Client: How does a binder cover a hydrophobic patch flanked by arginines, satisfying both greasy and charged groups? My target is a Corynebacterium phosphohydrolase.

Target sequence: MDQMHLIEQAVTLAREEHESHRDAAGGPLLEHLTRVSGELREQGGTPEAIAVCWLHHILRDTDIESEDLREMGFSDSIIEAVEVLTPQPELSEEEWLQRINAHDLARQVKQADIADHTRPEALDALDSAQRAHAEEFRERAAEMFAR

Starting minibinder: PSSEDEKAIEKVRKALEAVKKAEAKEREVIEKSGGNEQAELDARFGVLMARLDLEDAIKALKRRLQ

Here is the predicted structure of the unmutated complex.
């Protein structure tokens, strides 16, 4: 598959499904995804990591399932990374971060995702409790991913 | 136009300028790269990102003009 075609396929799906969705700071989710994918690529992220970035909210926020992603031609590695990045109610945050750390694509995307959520503009849009939680989560993730 | 309308218009103008710059860079890279797959991928990715920013800016302006 052409590497740009993989990226464009993920982008097209995400833009169709997330048009009205918002991120935690109240801005358009698609703008968050655009920023994160650009940062990932600037740091040397592969086309697969870029695709995972665009898809990492799809399973939580839409009716799309892993089997739909497989039918669209996304690889098992991409689908597994998206599944790992999707929060599960039975996992603690520490257990979730451990699973992310064990998957290279998921870890790369989560690192860039956290950086975007904790940029100055995003933190300034949060109340003090939300800001403290976001900063604590960033610190816990940084500790986990350094192991 | 309001201050928010002016910000939306300026965002569209800047995004359009960014698209033009990215497209010019893509043409230069493809012409000079000798088939360097990574250089061409980076340039095409840059054009994609700039076009998405422009689309988002246009949507934001359209919502204000409704």
């Amino acid at each position: 598959m052409d590497q740009m075609h993989l990226i464009e396929q993920a982008v097209t799906l995400a833009r169709e499904e997330h048009e009205s969705h918002r991120d935690a700071a109240g801005g358009p989710l698609l703008e968050h995804l655009t920023r994160v994918s650009g940062e990932l690529r600037e740091q040397g992220g592969t086309p697969e990591a870029i695709a995972v970035c665009w898809l990492h909210h799809i399973l939580r926020d839409t009716d799309i399932e892993s089997e739909d992603l497989r039918e669209m031609g996304f690889s098992d590695s991409i689908i597994e990374a998206v599944e790992v990045l999707t929060p599960q109610p039975e996992l603690s945050e520490e257990e979730w971060l451990q699973r992310i750390n064990a998957h290279d694509l998921a870890r790369q995307v989560k690192q860039a995702d956290i950086a975007d959520h904790t940029r100055p503009e995003a933190l300034d849009a949060l109340d003090s409790a939300q800001r403290a939680h976001a900063e604590e989560f960033r610190e816990r993730a940084a500790e986990m991913f350094a192991r | 136009p309001s201050s928010e309308d002016e910000k939306a218009i300026e965002k569209v103008r800047k995004a359009l300028e960014a698209v033009k710059k990215a497209e010019a860079k893509e043409r230069e890279v493809i012409e000079k790269s000798g088939g360097n797959e990574q250089a061409e991928l980076d340039a095409r990715f840059g054009v994609l990102m700039a076009r998405l920013d422009l689309e988002d800016a246009i949507k934001a302006l359209k919502r204000r003009l409704q």

Consultant: The binder's second helix lays L41, F45, L48 and L52 across target M4, I7, V11, I50 and W54. Binder D42 pairs with target R41, and binder E55 and D56 with target R15. All structures and outcomes here are computed predictions, untested by experiment.

Client: Take the binder mutations Q38->R/F45->Y/L52->V. Q38 grazes target R41, F45 lies against target I7, S37, G38, R41 and I50, and L52 meets target V11, R15 and W54.

Consultant: The modelled interface improves, making this the baseline. R38 hydrogen-bonds to the target backbone at R41 and G45, Y45 to target S37 and W54, and V52 keeps only target R15. The new hydrogen bonds probably help, though no mutation is isolated.

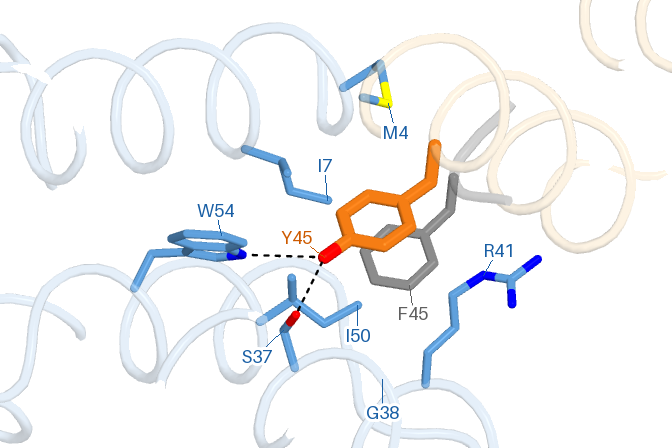
F45->Y near target S37 and W54, with the old side chain gray, the new one orange and target residues blue. Dashes in these pictures mark polar contacts in a single prediction; the text follows the consensus of the predictions, so the two can differ.

Client: What about L41->A/D56->S? L41 touches target Q3, M4 and P47, while D56 forms a salt bridge with target R15.

Consultant: Predicted affinity falls sharply, and no reliable pose emerges. Removing hydrophobic bulk and a charge pair together may loosen both ends of the interface.

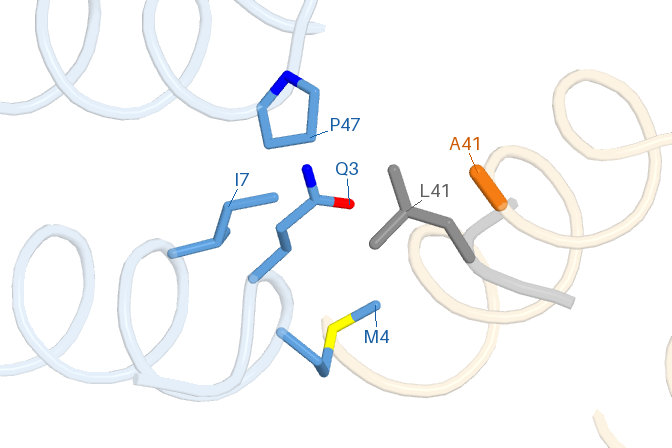
L41->A beside target Q3, M4 and P47.

Client: And L41->I/R44->Q/M49->F? L41 sits by target M4, R44 pairs with target D2 and touches M4, and M49 contacts target W54.

Consultant: The modelled interaction gets much weaker. The binder's placement is uncertain, so contacts cannot explain why.

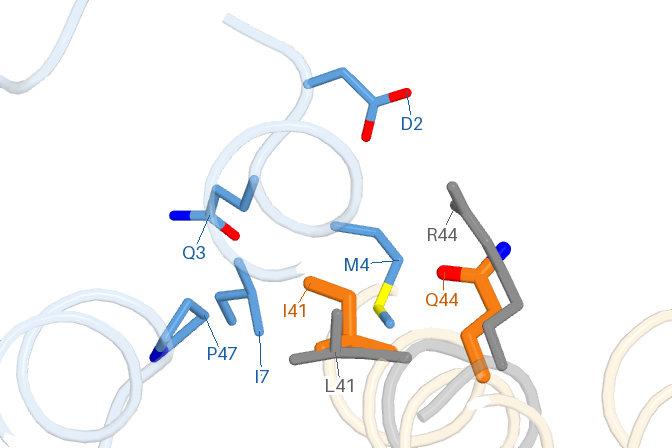
L41->I/R44->Q near target D2, M4 and P47.

Client: Y45->S/V52->Y changes the ring bonded to target S37 and W54, and the valine against target R15.

Consultant: This is predicted to destabilize the complex severely, leaving no dependable pose. Serine retains a hydroxyl but probably cannot fill the ring's space, and Y52 may add crowding.

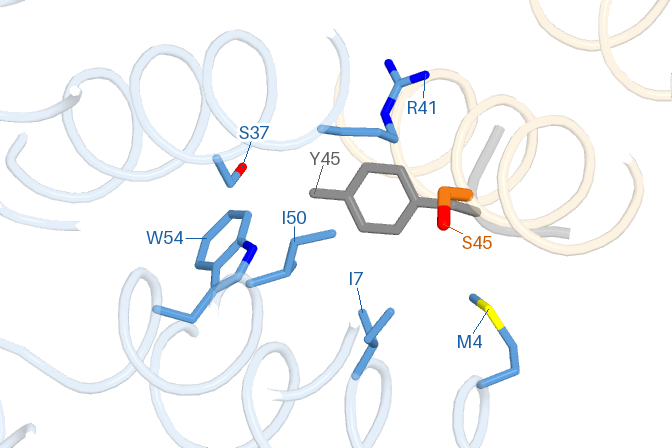
Y45->S among target I7, S37, I50 and W54.

Client: How does Y45->F/L48->V/M49->Q fare? Y45 and M49 both contact target W54, and L48 covers target M4, E8 and V11.

Consultant: The modelled interface deteriorates greatly, with no trustworthy arrangement. Phenylalanine lacks the hydrogen-bonding hydroxyl, valine is shorter and glutamine more polar. Any could contribute.

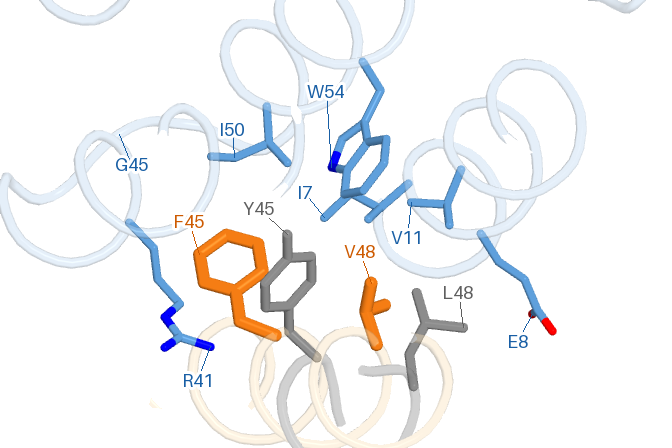
Y45->F/L48->V near target E8, V11 and W54.

Client: Consider R38->L/D42->E/V52->W. R38 holds the target loop around G45, D42 makes a backbone hydrogen bond with target R41, and V52 touches target R15.

Consultant: Predicted affinity drops steeply, and the binder finds no convincing position. Leucine's side chain cannot hydrogen-bond, and tryptophan may be too bulky.

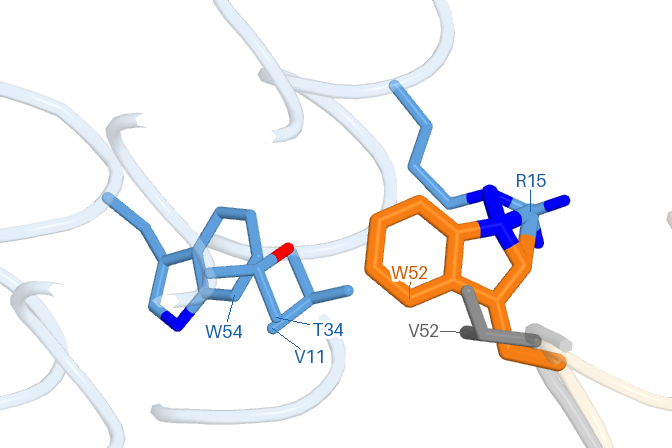
V52->W beside target V11, R15 and W54.

Client: What of R38->Q/D42->S, where both old residues hydrogen-bond with target R41?

Consultant: Predicted affinity is essentially unchanged, so the baseline stays. Q38 bonds to the backbone of target G44, and S42 rests against target R41. A neutral hydrogen-bond donor apparently can serve this loop too.

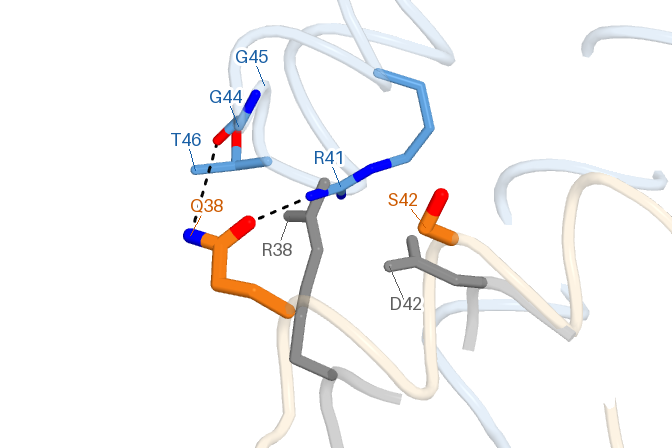
R38->Q/D42->S near target R41, G44 and G45.

Client: And L41->F/L48->M/D56->S? Both leucines touch target M4, and D56 pairs with target R15.

Consultant: The modelled interaction holds about level, and the baseline is kept. F41 reaches target I7 and I50, M48 keeps leucine's partners, and S56 hydrogen-bonds to target R15. Both salt bridges to that arginine disappear, perhaps offsetting the added packing.

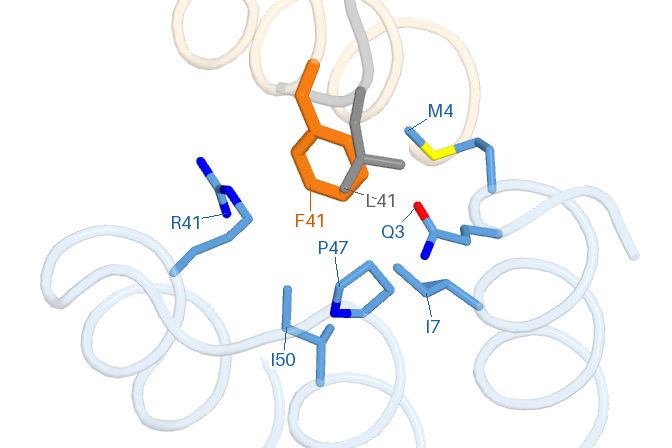
L41->F among target M4, I7, P47 and I50.

Client: In R38->I/E55->D/K59->I, R38 starts out bonded to the target loop, E55 pairs with target R15, and K59 sits near that like charge.

Consultant: The modelled interaction becomes far weaker. D55 keeps the salt bridge, but neither isoleucine makes a lasting contact. Losing the loop hydrogen bonds may outweigh any relief from repulsion.

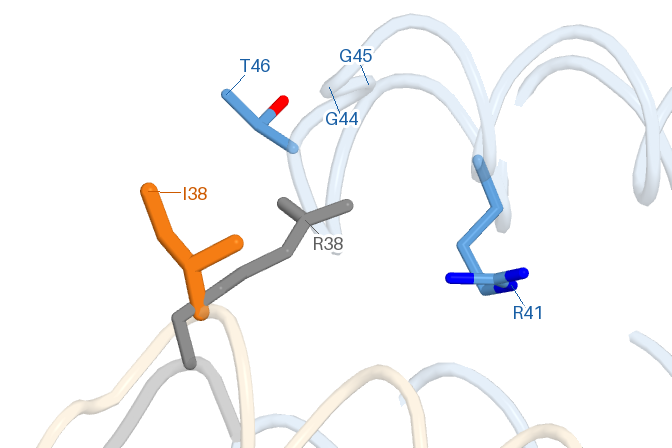
R38->I beside target R41, G44 and G45.

Client: What happens with R44->F/Y45->H/V52->Y? R44 pairs with target D2, Y45 bonds to target S37 and W54, and V52 meets target R15.

Consultant: Predicted affinity falls a long way. F44 keeps only target M4, and H45 only target R41, although Y52 adds target V11 and a hydrogen bond to T12. Losing Y45's packing and polar partners is a likely cause.

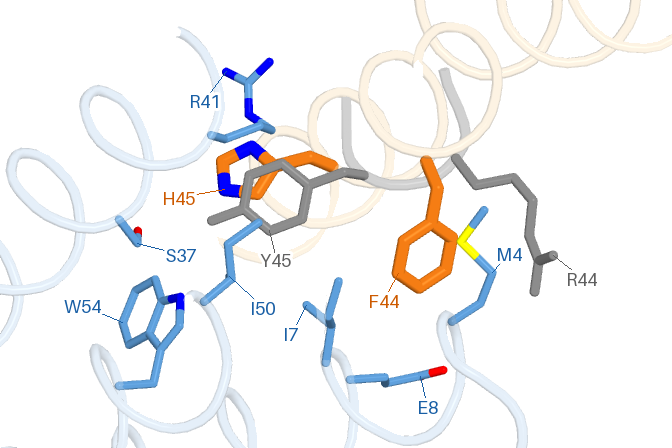
Y45->H/R44->F near target M4, S37, R41 and W54.

Client: How about L41->F/D53->A? L41 touches target Q3, M4 and P47, while D53 has no consistent partner.

Consultant: The pair is predicted to stabilize the complex and becomes the baseline. F41 trades target Q3 for I7 and I50, plausibly filling the hydrophobic patch better. A53 stays out of steady contact but could help by favoring the helix.

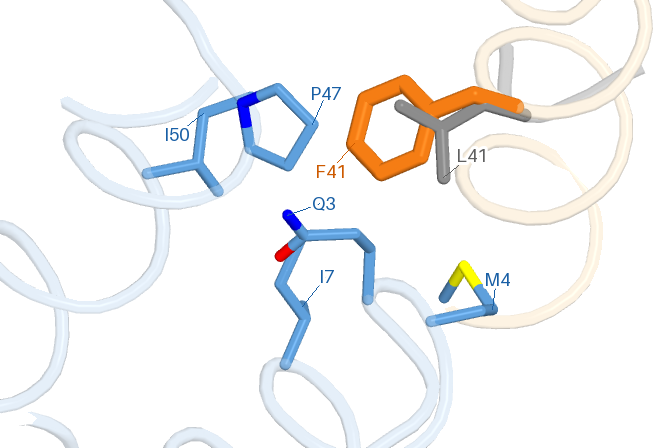
L41->F against target M4, I7, P47 and I50.

Client: E55->W/K59->V replaces both a salt bridge to target R15 and the like charge beside it.

Consultant: The modelled interface deteriorates. W55 only brushes that arginine and V59 finds no steady partner, suggesting that bulk is a poor substitute for the charge pair.

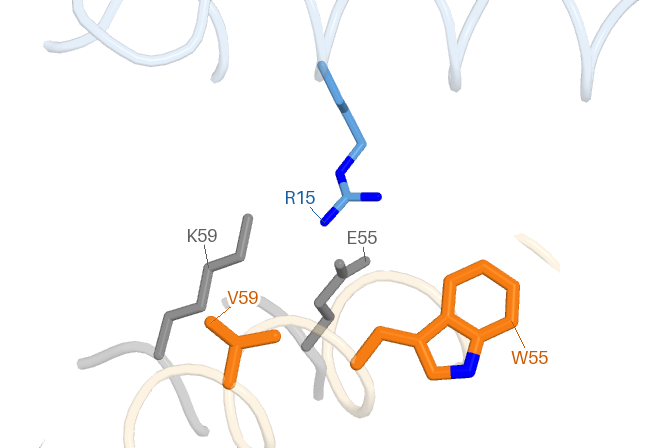
E55->W/K59->V beside target R15.

Client: And F41->L/K59->F? F41 covers target M4, I7, P47 and I50, and K59 neighbors target R15.

Consultant: A large fall in predicted affinity follows. L41 loses target I7 and I50, and F59 makes no stable contact. That supports a ring at binder position 41, though replacing the lysine may also cost something.

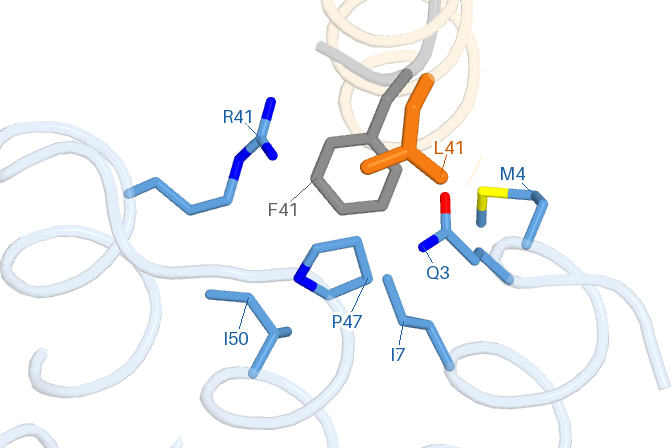
F41->L among target M4, I7, P47 and I50.

Client: What about R38->L/R44->H/D56->E? The old residues contact the target's G45 loop, M4 and R15, respectively.

Consultant: The modelled interaction gets weaker. H44 touches target M1 and M4 and E56 preserves the salt bridge, but L38 lets go of the loop, the likeliest cause.

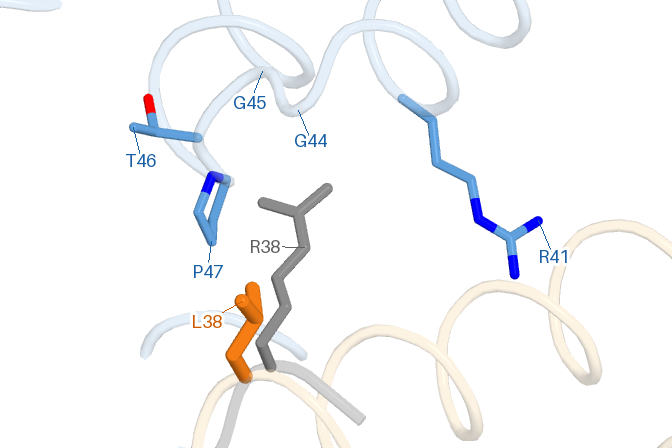
R38->L near target R41, G44 and G45.

Client: Another trial is R38->E/R44->P/V52->F, where the old residues again meet the target's loop, M4 and R15.

Consultant: It is predicted to destabilize the complex. P44 retains target M4 and F52 adds target V11, but E38 merely skims target Q3. Glutamate cannot donate hydrogen bonds to backbone carbonyls, and proline may strain the helix.

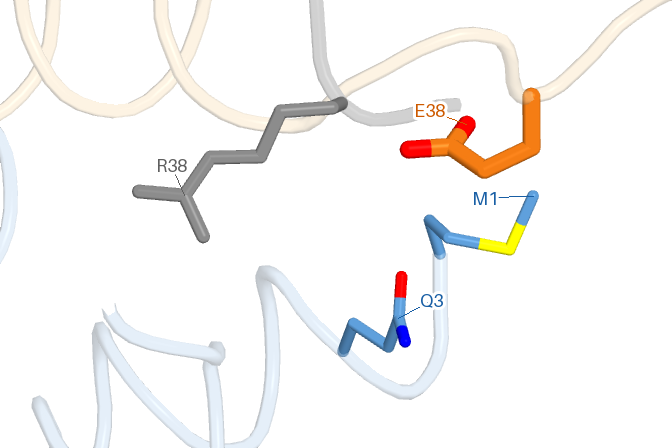
R38->E near target M1 and Q3, with the old binder laid onto the new pose.

Client: And R44->E/G46->P/V47->A? R44 touches target M4, while G46 and V47 lack steady target contacts.

Consultant: Predicted affinity rises, and these mutations are carried forward. E44 still touches target M4, P46 and F41 gain packing against target R41, and Y45 against target S37. Proline usually disrupts helices but may adjust the fit here; the three contributions cannot be separated.

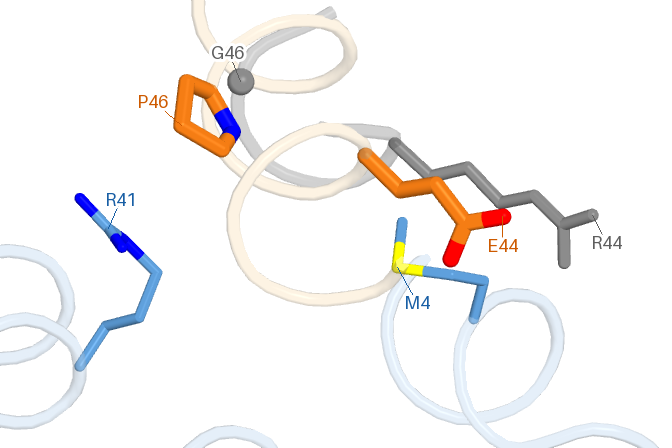
R44->E/G46->P beside target M4 and R41.

Client: Which design comes out best overall?

Consultant: That one, with predicted affinity far above the start. It carries Q38->R/L41->F/R44->E/F45->Y/G46->P/V47->A/L52->V/D53->A.

Final sequence: PSSEDEKAIEKVRKALEAVKKAEAKEREVIEKSGGNERAEFDAEYPALMARVALEDAIKALKRRLQ

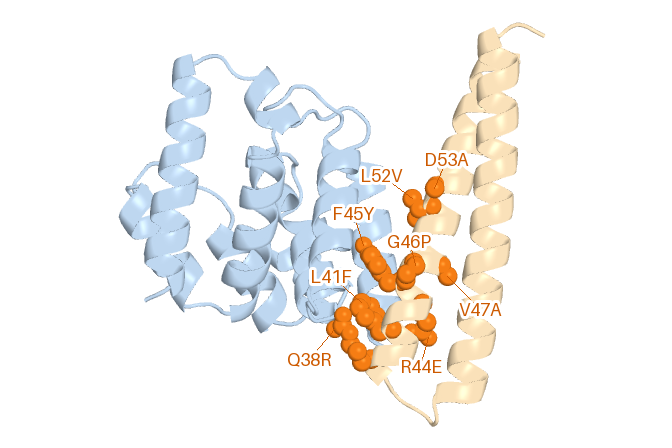
The final complex, with the target pale blue, the binder pale orange and side chains that differ from the start as orange spheres.

Client: So what does this target want from a binder?

Consultant: The predictions favor a helix with two aromatic anchors: F41 on target M4, I7, P47 and I50, and Y45 hydrogen-bonded to target S37 and W54. Binder L48, M49 and a compact V52 extend the hydrophobic face. Around it, they favor a donor such as R38 for the target's loop backbone, and acids at binder positions 55 and 56 for target R15.

Because the mutations come in groups, individual effects remain inferences. Still, the predictions argue against shrinking either anchor, putting hydrophobic or acidic residues at binder position 38, placing large aromatics at 52, or making 55 and 59 hydrophobic.